Mutational analysis of a minibinder against Imm1

The target was the immunity protein Imm1 from Streptomyces.

Target sequence: MIESWVLSDATAPMSPGAVVATLRTRIGGGQCETWLTSSSGRSLAIVSNTERAMVMLLDGAGDPGEHAVDPGAEGRSGGFVLANGQSDEYPDEDTVPLAEAFRIVAHIFAAGSPPADAAWAVDRAS

Starting binder sequence: SEREARVRRAKERAARDPEAAEQAARIRRRLHPRLTLEALDRLADEEDDSGLRRKVRAVYSLADMGVEESAELLLEYVINEVIDWVIAEVLERQ

Modelled complex:
Amino acid sequence: MIESWVLSDATAPMSPGAVVATLRTRIGGGQCETWLTSSSGRSLAIVSNTERAMVMLLDGAGDPGEHAVDPGAEGRSGGFVLANGQSDEYPDEDTVPLAEAFRIVAHIFAAGSPPADAAWAVDRAS
Amino acid sequence: SEREARVRRAKERAARDPEAAEQAARIRRRLHPRLTLEALDRLADEEDDSGLRRKVRAVYSLADMGVEESAELLLEYVINEVIDWVIAEVLERQ
Repeated sequence: MIESWVLSDATAPMSPGAVVATLRTRIGGGQCETWLTSSSGRSLAIVSNTERAMVMLLDGAGDPGEHAVDPGAEGRSGGFVLANGQSDEYPDEDTVPLAEAFRIVAHIFAAGSPPADAAWAVDRAS
Repeated sequence: SEREARVRRAKERAARDPEAAEQAARIRRRLHPRLTLEALDRLADEEDDSGLRRKVRAVYSLADMGVEESAELLLEYVINEVIDWVIAEVLERQ
């Protein structure tokens, strides 16, 4: 059975072919925080500004999760506006360019994991 | 990370030293009720801790989405993670 993903406020699964277009439309319309849940109990968050996104994946059941990283990025960016209007800042190393965020999310939808060549951090203690 | 290593050393010490274990338990009992989601949110901002900030945001969002059990379990994880940091700092001063 293939894992399916649904926007947090929707009822129908989103096709893998639609996810990037949906994210572009939401971000372009000012909805910069997107949460998706999966049929296997996972959650995926994309919180963006105009250039970058924080992307995190939670396996459920109290999982501290995993997130996309940009090793060697030394800047800091703000404007990560949440659904409630609050704005977060992140070190650039804990975010990725929007194009990379879209690539990662598409791969998760298609294959269940980030691309092997994506820089990725596991936040659960080993 | 240096913080993770410090926590690991503190847990190893508590496993072999009953006085350290008792002190760790006292700290946990005293701090646990004080570490509300709001307190953790303030701590993430005061310390500018992006990892803690991400986890706090996840707790709020999971709760808002109605995934209440997952939100409660993650909150408990974060509370204990912060307590482990404090215990490690206290034990290493000795």

All structures and binding effects described here were computed, and none was measured.

Mutant 1. D64Y was predicted to weaken binding. In binder helix 4, D64 had no lasting contact with the target, whereas the tyrosine reached target N84. Binder A58 and L62 gained contact with target W35, but A58 left target M56, a loss that may have outweighed the gains. The starting sequence remained the working design.

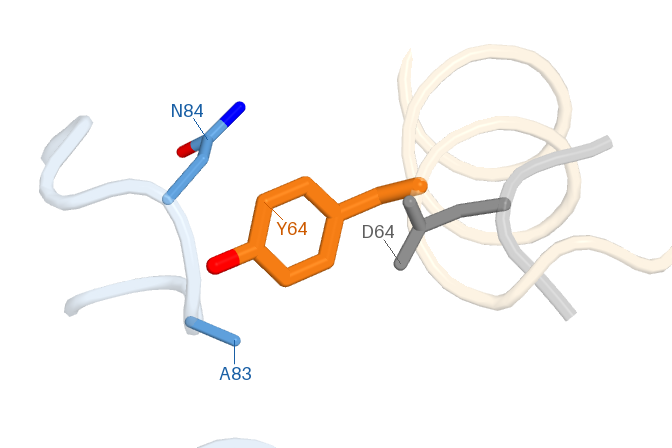
D64Y beside target A83 and N84, with the old side chain in gray, the new one in orange and target residues in blue. Here and below, any dashes link polar atoms that lie close in one sampled model; a bond that most other predictions lack is treated as absent in the text.

Mutant 2. R54Y was expected to be a much weaker binder and was discarded. In helix 4, R54 had lain against target M54, H67 and Y90, hydrogen-bonding to H67 and forming a salt bridge with D123. The mutant could not be placed reliably on the target, plausibly because a rigid, uncharged ring cannot supply that ion pair.

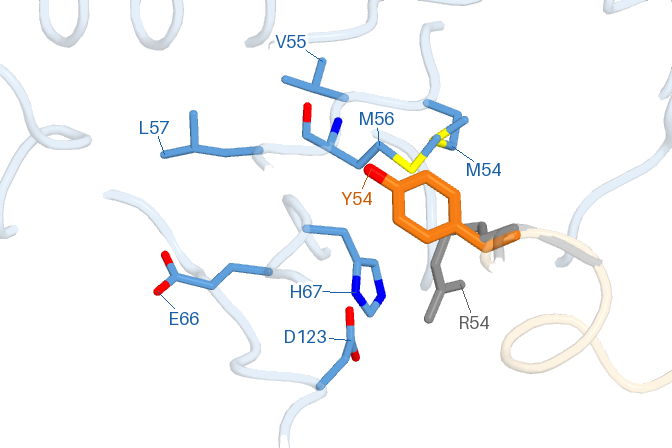
R54Y, laid onto the earlier design's pose, with target M54, M56, H67 and D123.

Mutant 3. R34Q was predicted to strengthen binding and entered the working design. Neither residue at this helix 2 position touched the target consistently, so the contacts did not explain the gain.

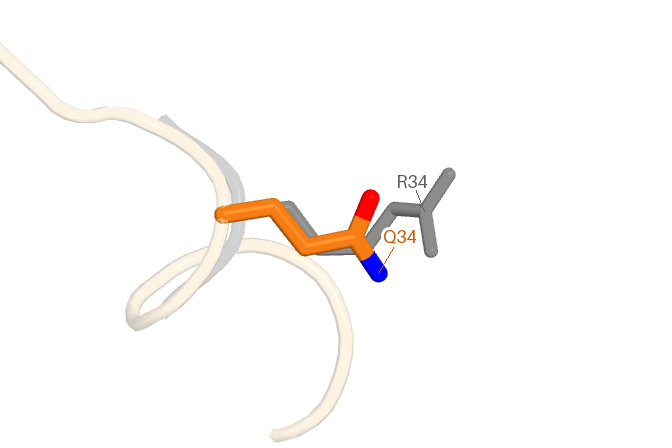
R34Q, with no target residue close enough to be drawn.

Mutant 4. M65F was predicted to be deleterious and was not kept. The helix 4 methionine had rested against target S8, W35 and T37, and phenylalanine retained only S8 and W35. Binder L62 gained contact with target W35, while binder L74 lost target G62. A flexible chain probably followed this surface better than a flat ring.

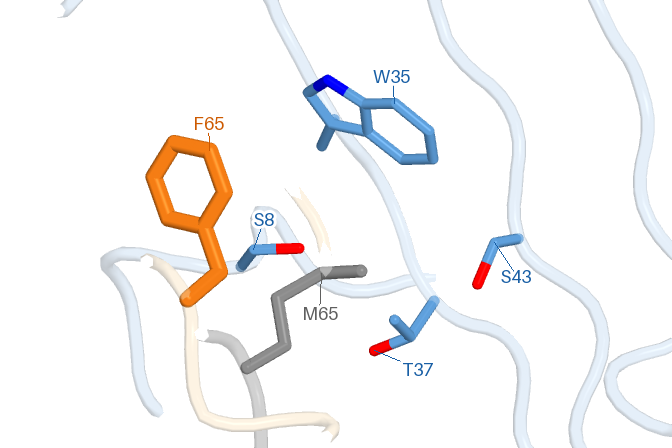
M65F with target S8, W35, T37 and S43.

Mutant 5. L62R was predicted to weaken binding sharply and was dropped. L62, in helix 4, had only grazed target S43 and L58, yet the arginine mutant had no dependable binding pose. A long, charged side chain may have been hard to accommodate beside the nonpolar target L58.

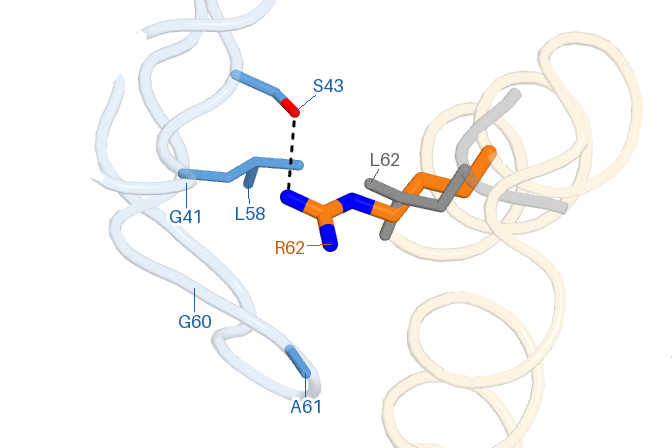
L62R with target G41, S43, L58, G60 and A61.

Mutant 6. D64Y, now on the R34Q background, was expected to be a far weaker binder and was again rejected. Where aspartate had made no stable contact, tyrosine merely brushed target A83, and neighboring binder M65 lost target T37. The ring apparently disturbed an existing contact without finding a firm seat.

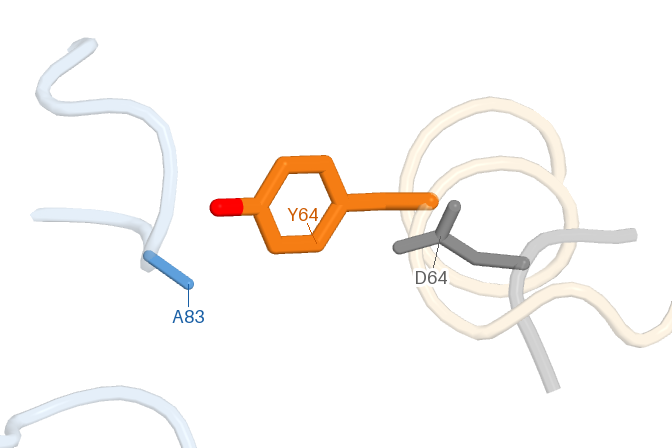
D64Y beside target A83.

Mutant 7. For M65S, the predicted effect was strongly deleterious, and methionine was retained. Of its contacts with target S8, W35 and T37, serine preserved only a faint one with S8. Together with M65F, this suggested that the site needed both nonpolar reach and flexibility.

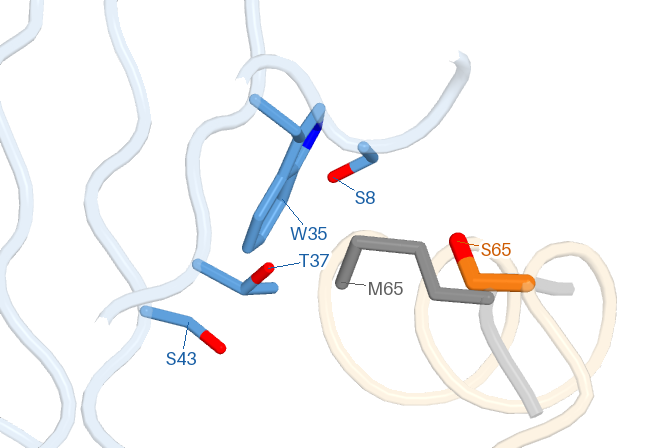
M65S with target S8, W35, T37 and S43.

Mutant 8. L74Q was predicted to weaken binding greatly and was set aside. From helix 5, L74 had covered G62 and P64 in a target loop, but with glutamine the complex could not be modelled with confidence. A polar amide was probably a poor partner for the proline ring.

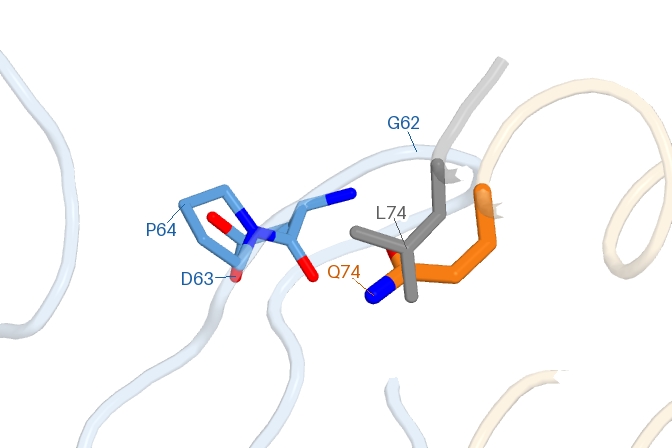
L74Q with target G62, D63 and P64.

Mutant 9. A58I was predicted to be beneficial and joined R34Q in the working design. The helix 4 alanine had touched only target M56, whereas isoleucine also reached target W35 and L58, presumably filling space over these hydrophobic strand residues. Binder R57, L62 and S70 gained contacts with target Q86, W35 and A61, respectively. The gain came despite lost hydrogen bonds from binder R54 to target H67 and binder S61 to target W35, and the separation of binder M65 from target T37.

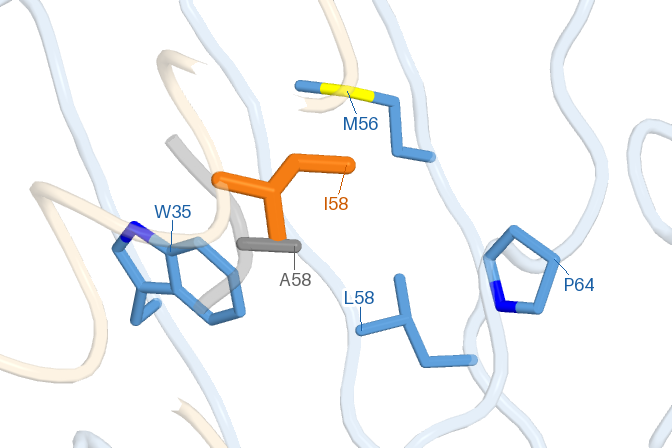
A58I with target W35, M56, L58 and P64.

Mutant 10. I58F was expected to be a much weaker binder, so isoleucine stayed. Phenylalanine still met target W35 and M56 but exchanged target L58 for A45. The site seemed to reward growth from alanine to a branched aliphatic residue, while an aromatic ring was probably too large or the wrong shape.

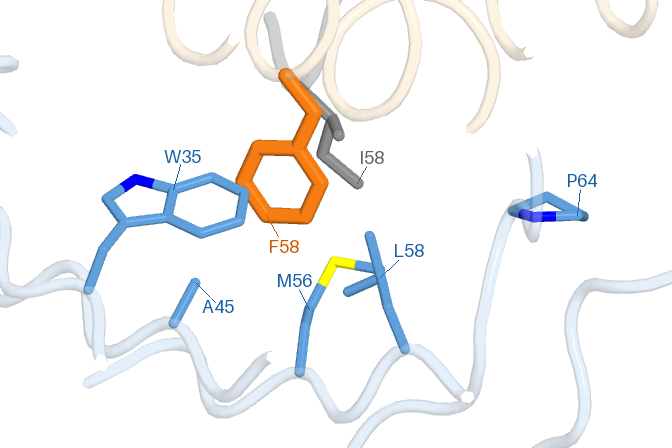
I58F with target W35, A45, M56, L58 and P64.

Mutant 11. S70A was predicted to be neutral and was not adopted. At this helix 5 position, alanine sat against target A61 as serine had, suggesting that the hydroxyl contributed little.

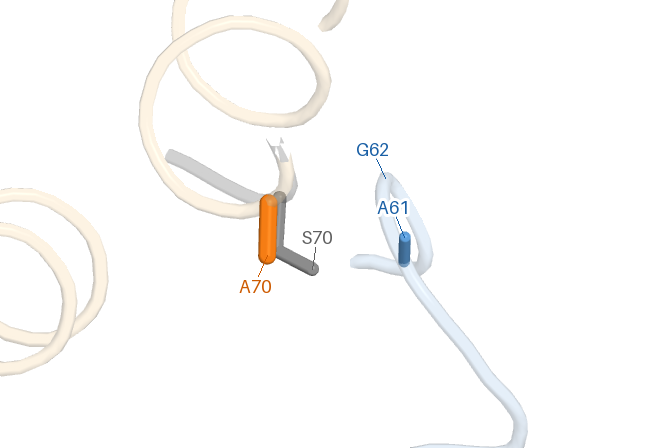
S70A with target A61 and G62.

Mutant 12. R57L left predicted binding essentially unchanged, and the working design kept arginine. In helix 4, R57 had contacted target L82, Q86 and D88, forming a salt bridge with D88. Leucine held only L82, and binder L62 lost target W35. The salt bridge thus appeared dispensable, perhaps because nonpolar contact with L82 was sufficient.

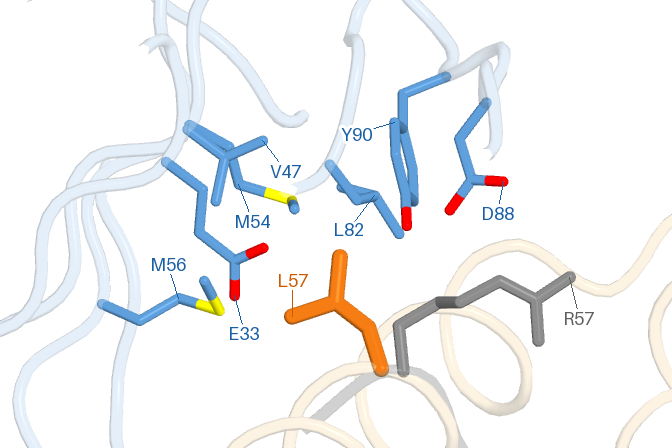
R57L with nearby target residues including M56, L82, D88 and Y90.

Mutant 13. S70L was predicted to be severely deleterious and was discarded. Serine had fitted against target A61, but no trustworthy pose emerged with leucine. Since alanine had been tolerated, crowding against the target loop was a likelier cause than loss of the hydroxyl.

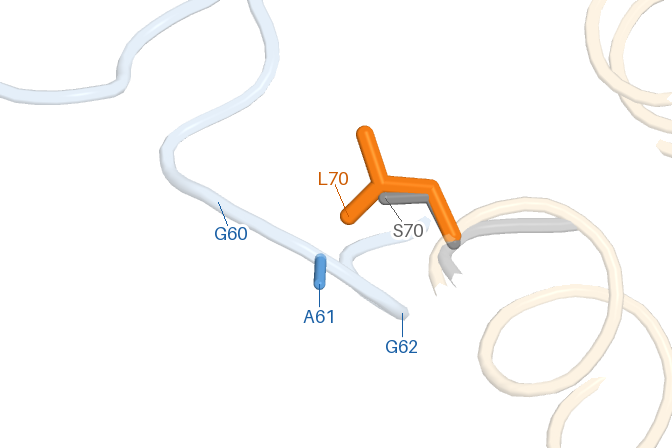
S70L, laid onto the earlier design's pose, with target G60, A61 and G62.

Mutant 14. D64Y, on the R34Q+A58I background, was predicted to strengthen binding and was carried forward. Unlike the aspartate, which made no sustained contact, the tyrosine lay against both A83 and N84 in a target loop, and binder Y60 gained contact with target Q86. This mutant differed from mutant 6 only by A58I, so the isoleucine may have seated helix 4 in a way that let the ring engage the loop.

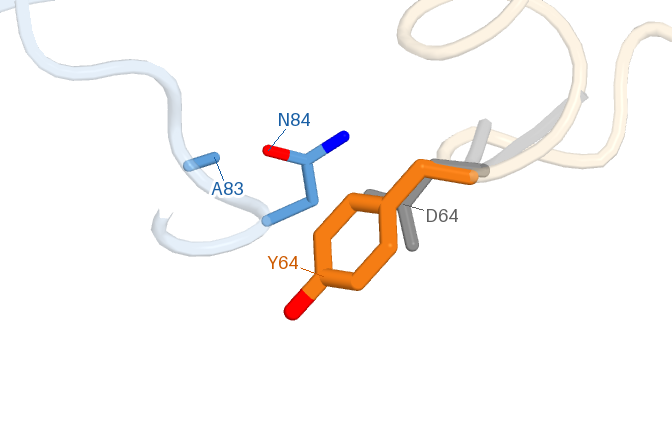
D64Y beside target A83 and N84.

Mutant 15. L73H was expected to be a far weaker binder and was not retained. The helix 5 leucine had rested on target A61, whereas histidine only skimmed target A61 and G62, and binder Y60 lost target Q86. The polar ring probably matched the alanine methyl group less well.

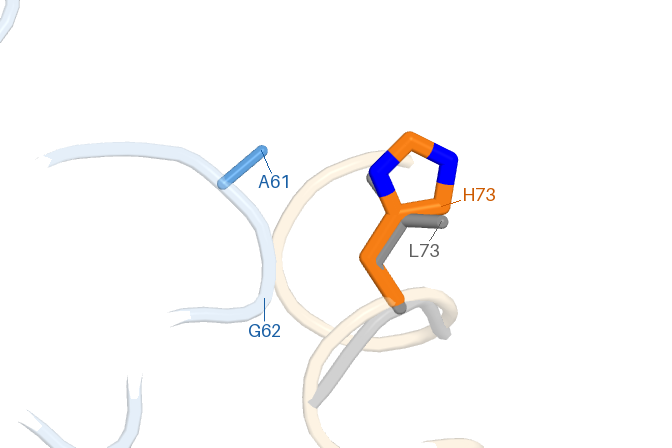
L73H with target A61 and G62.

Mutant 16. S70T was predicted to weaken binding substantially, and serine stayed. Its contact with target A61 gave way to marginal ones with A61 and G62, while binder R53 and Y60 lost target D88 and Q86, respectively. In line with S70L, even an added methyl group seemed too much, possibly shifting the binder; threonine's lower helix propensity may also have contributed.

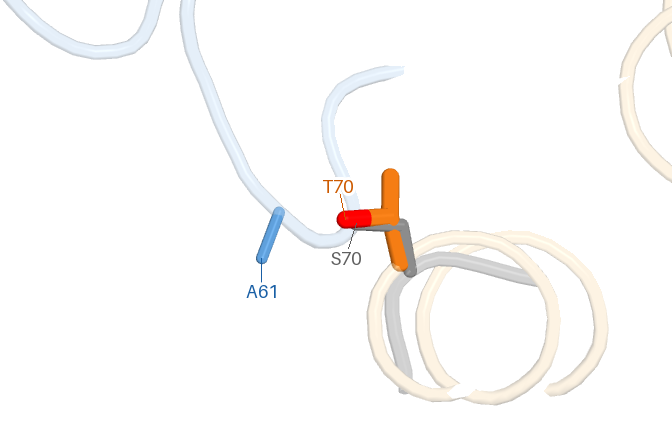
S70T beside target A61.

Mutant 17. L74V was predicted to have little effect on binding and was not adopted. The shorter valine kept target G62 but not P64, and binder I58 lost target W35. These losses were perhaps offset as binder K55 met target D123 and hydrogen-bonded to its backbone, and binder S70 bonded to the backbone of target G62. Set against L74Q, this suggested that nonpolar character mattered more than length.

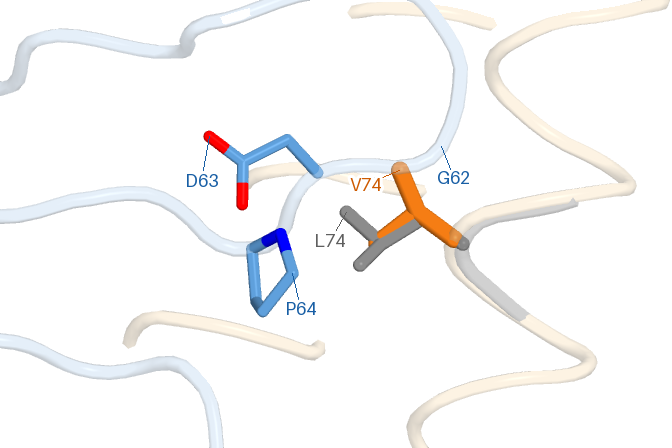
L74V with target G62, D63 and P64.

The best design overall was mutant 14, R34Q+A58I+D64Y. It was expected to be a much stronger binder than the starting design, and its interface was modelled with confidence.

Final binder sequence: SEREARVRRAKERAARDPEAAEQAARIRRRLHPQLTLEALDRLADEEDDSGLRRKVRIVYSLAYMGVEESAELLLEYVINEVIDWVIAEVLERQ

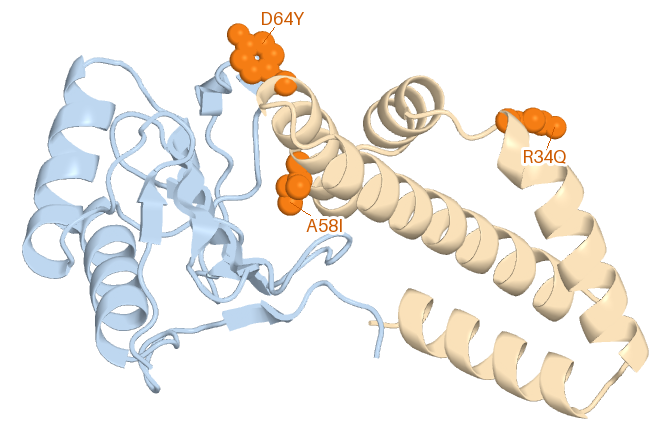
The final complex, with the target in pale blue, the binder in pale orange and side chains that differ from the start as orange spheres.

Overall, the predictions favored a closely fitted helix 4 over the target's strands. Target W35 and M56 were best served by isoleucine at binder position 58, rather than alanine or phenylalanine, with binder L62 and M65 also lying against W35. Arginine at 62 and phenylalanine or serine at 65 were disfavored. Binder R54, paired with target D123 and hydrogen-bonded to H67 in the final model, did not tolerate tyrosine, whereas binder position 57 accepted arginine or leucine against target L82. Tyrosine at binder position 64, facing target A83 and N84, was favored only once I58 was present.

Along the target loop from A61 to P64, the predictions favored small or aliphatic side chains on helix 5: serine or alanine at binder position 70, leucine at 73, and leucine or valine at 74. They argued against added bulk at 70 and against the polar histidine at 73 or glutamine at 74.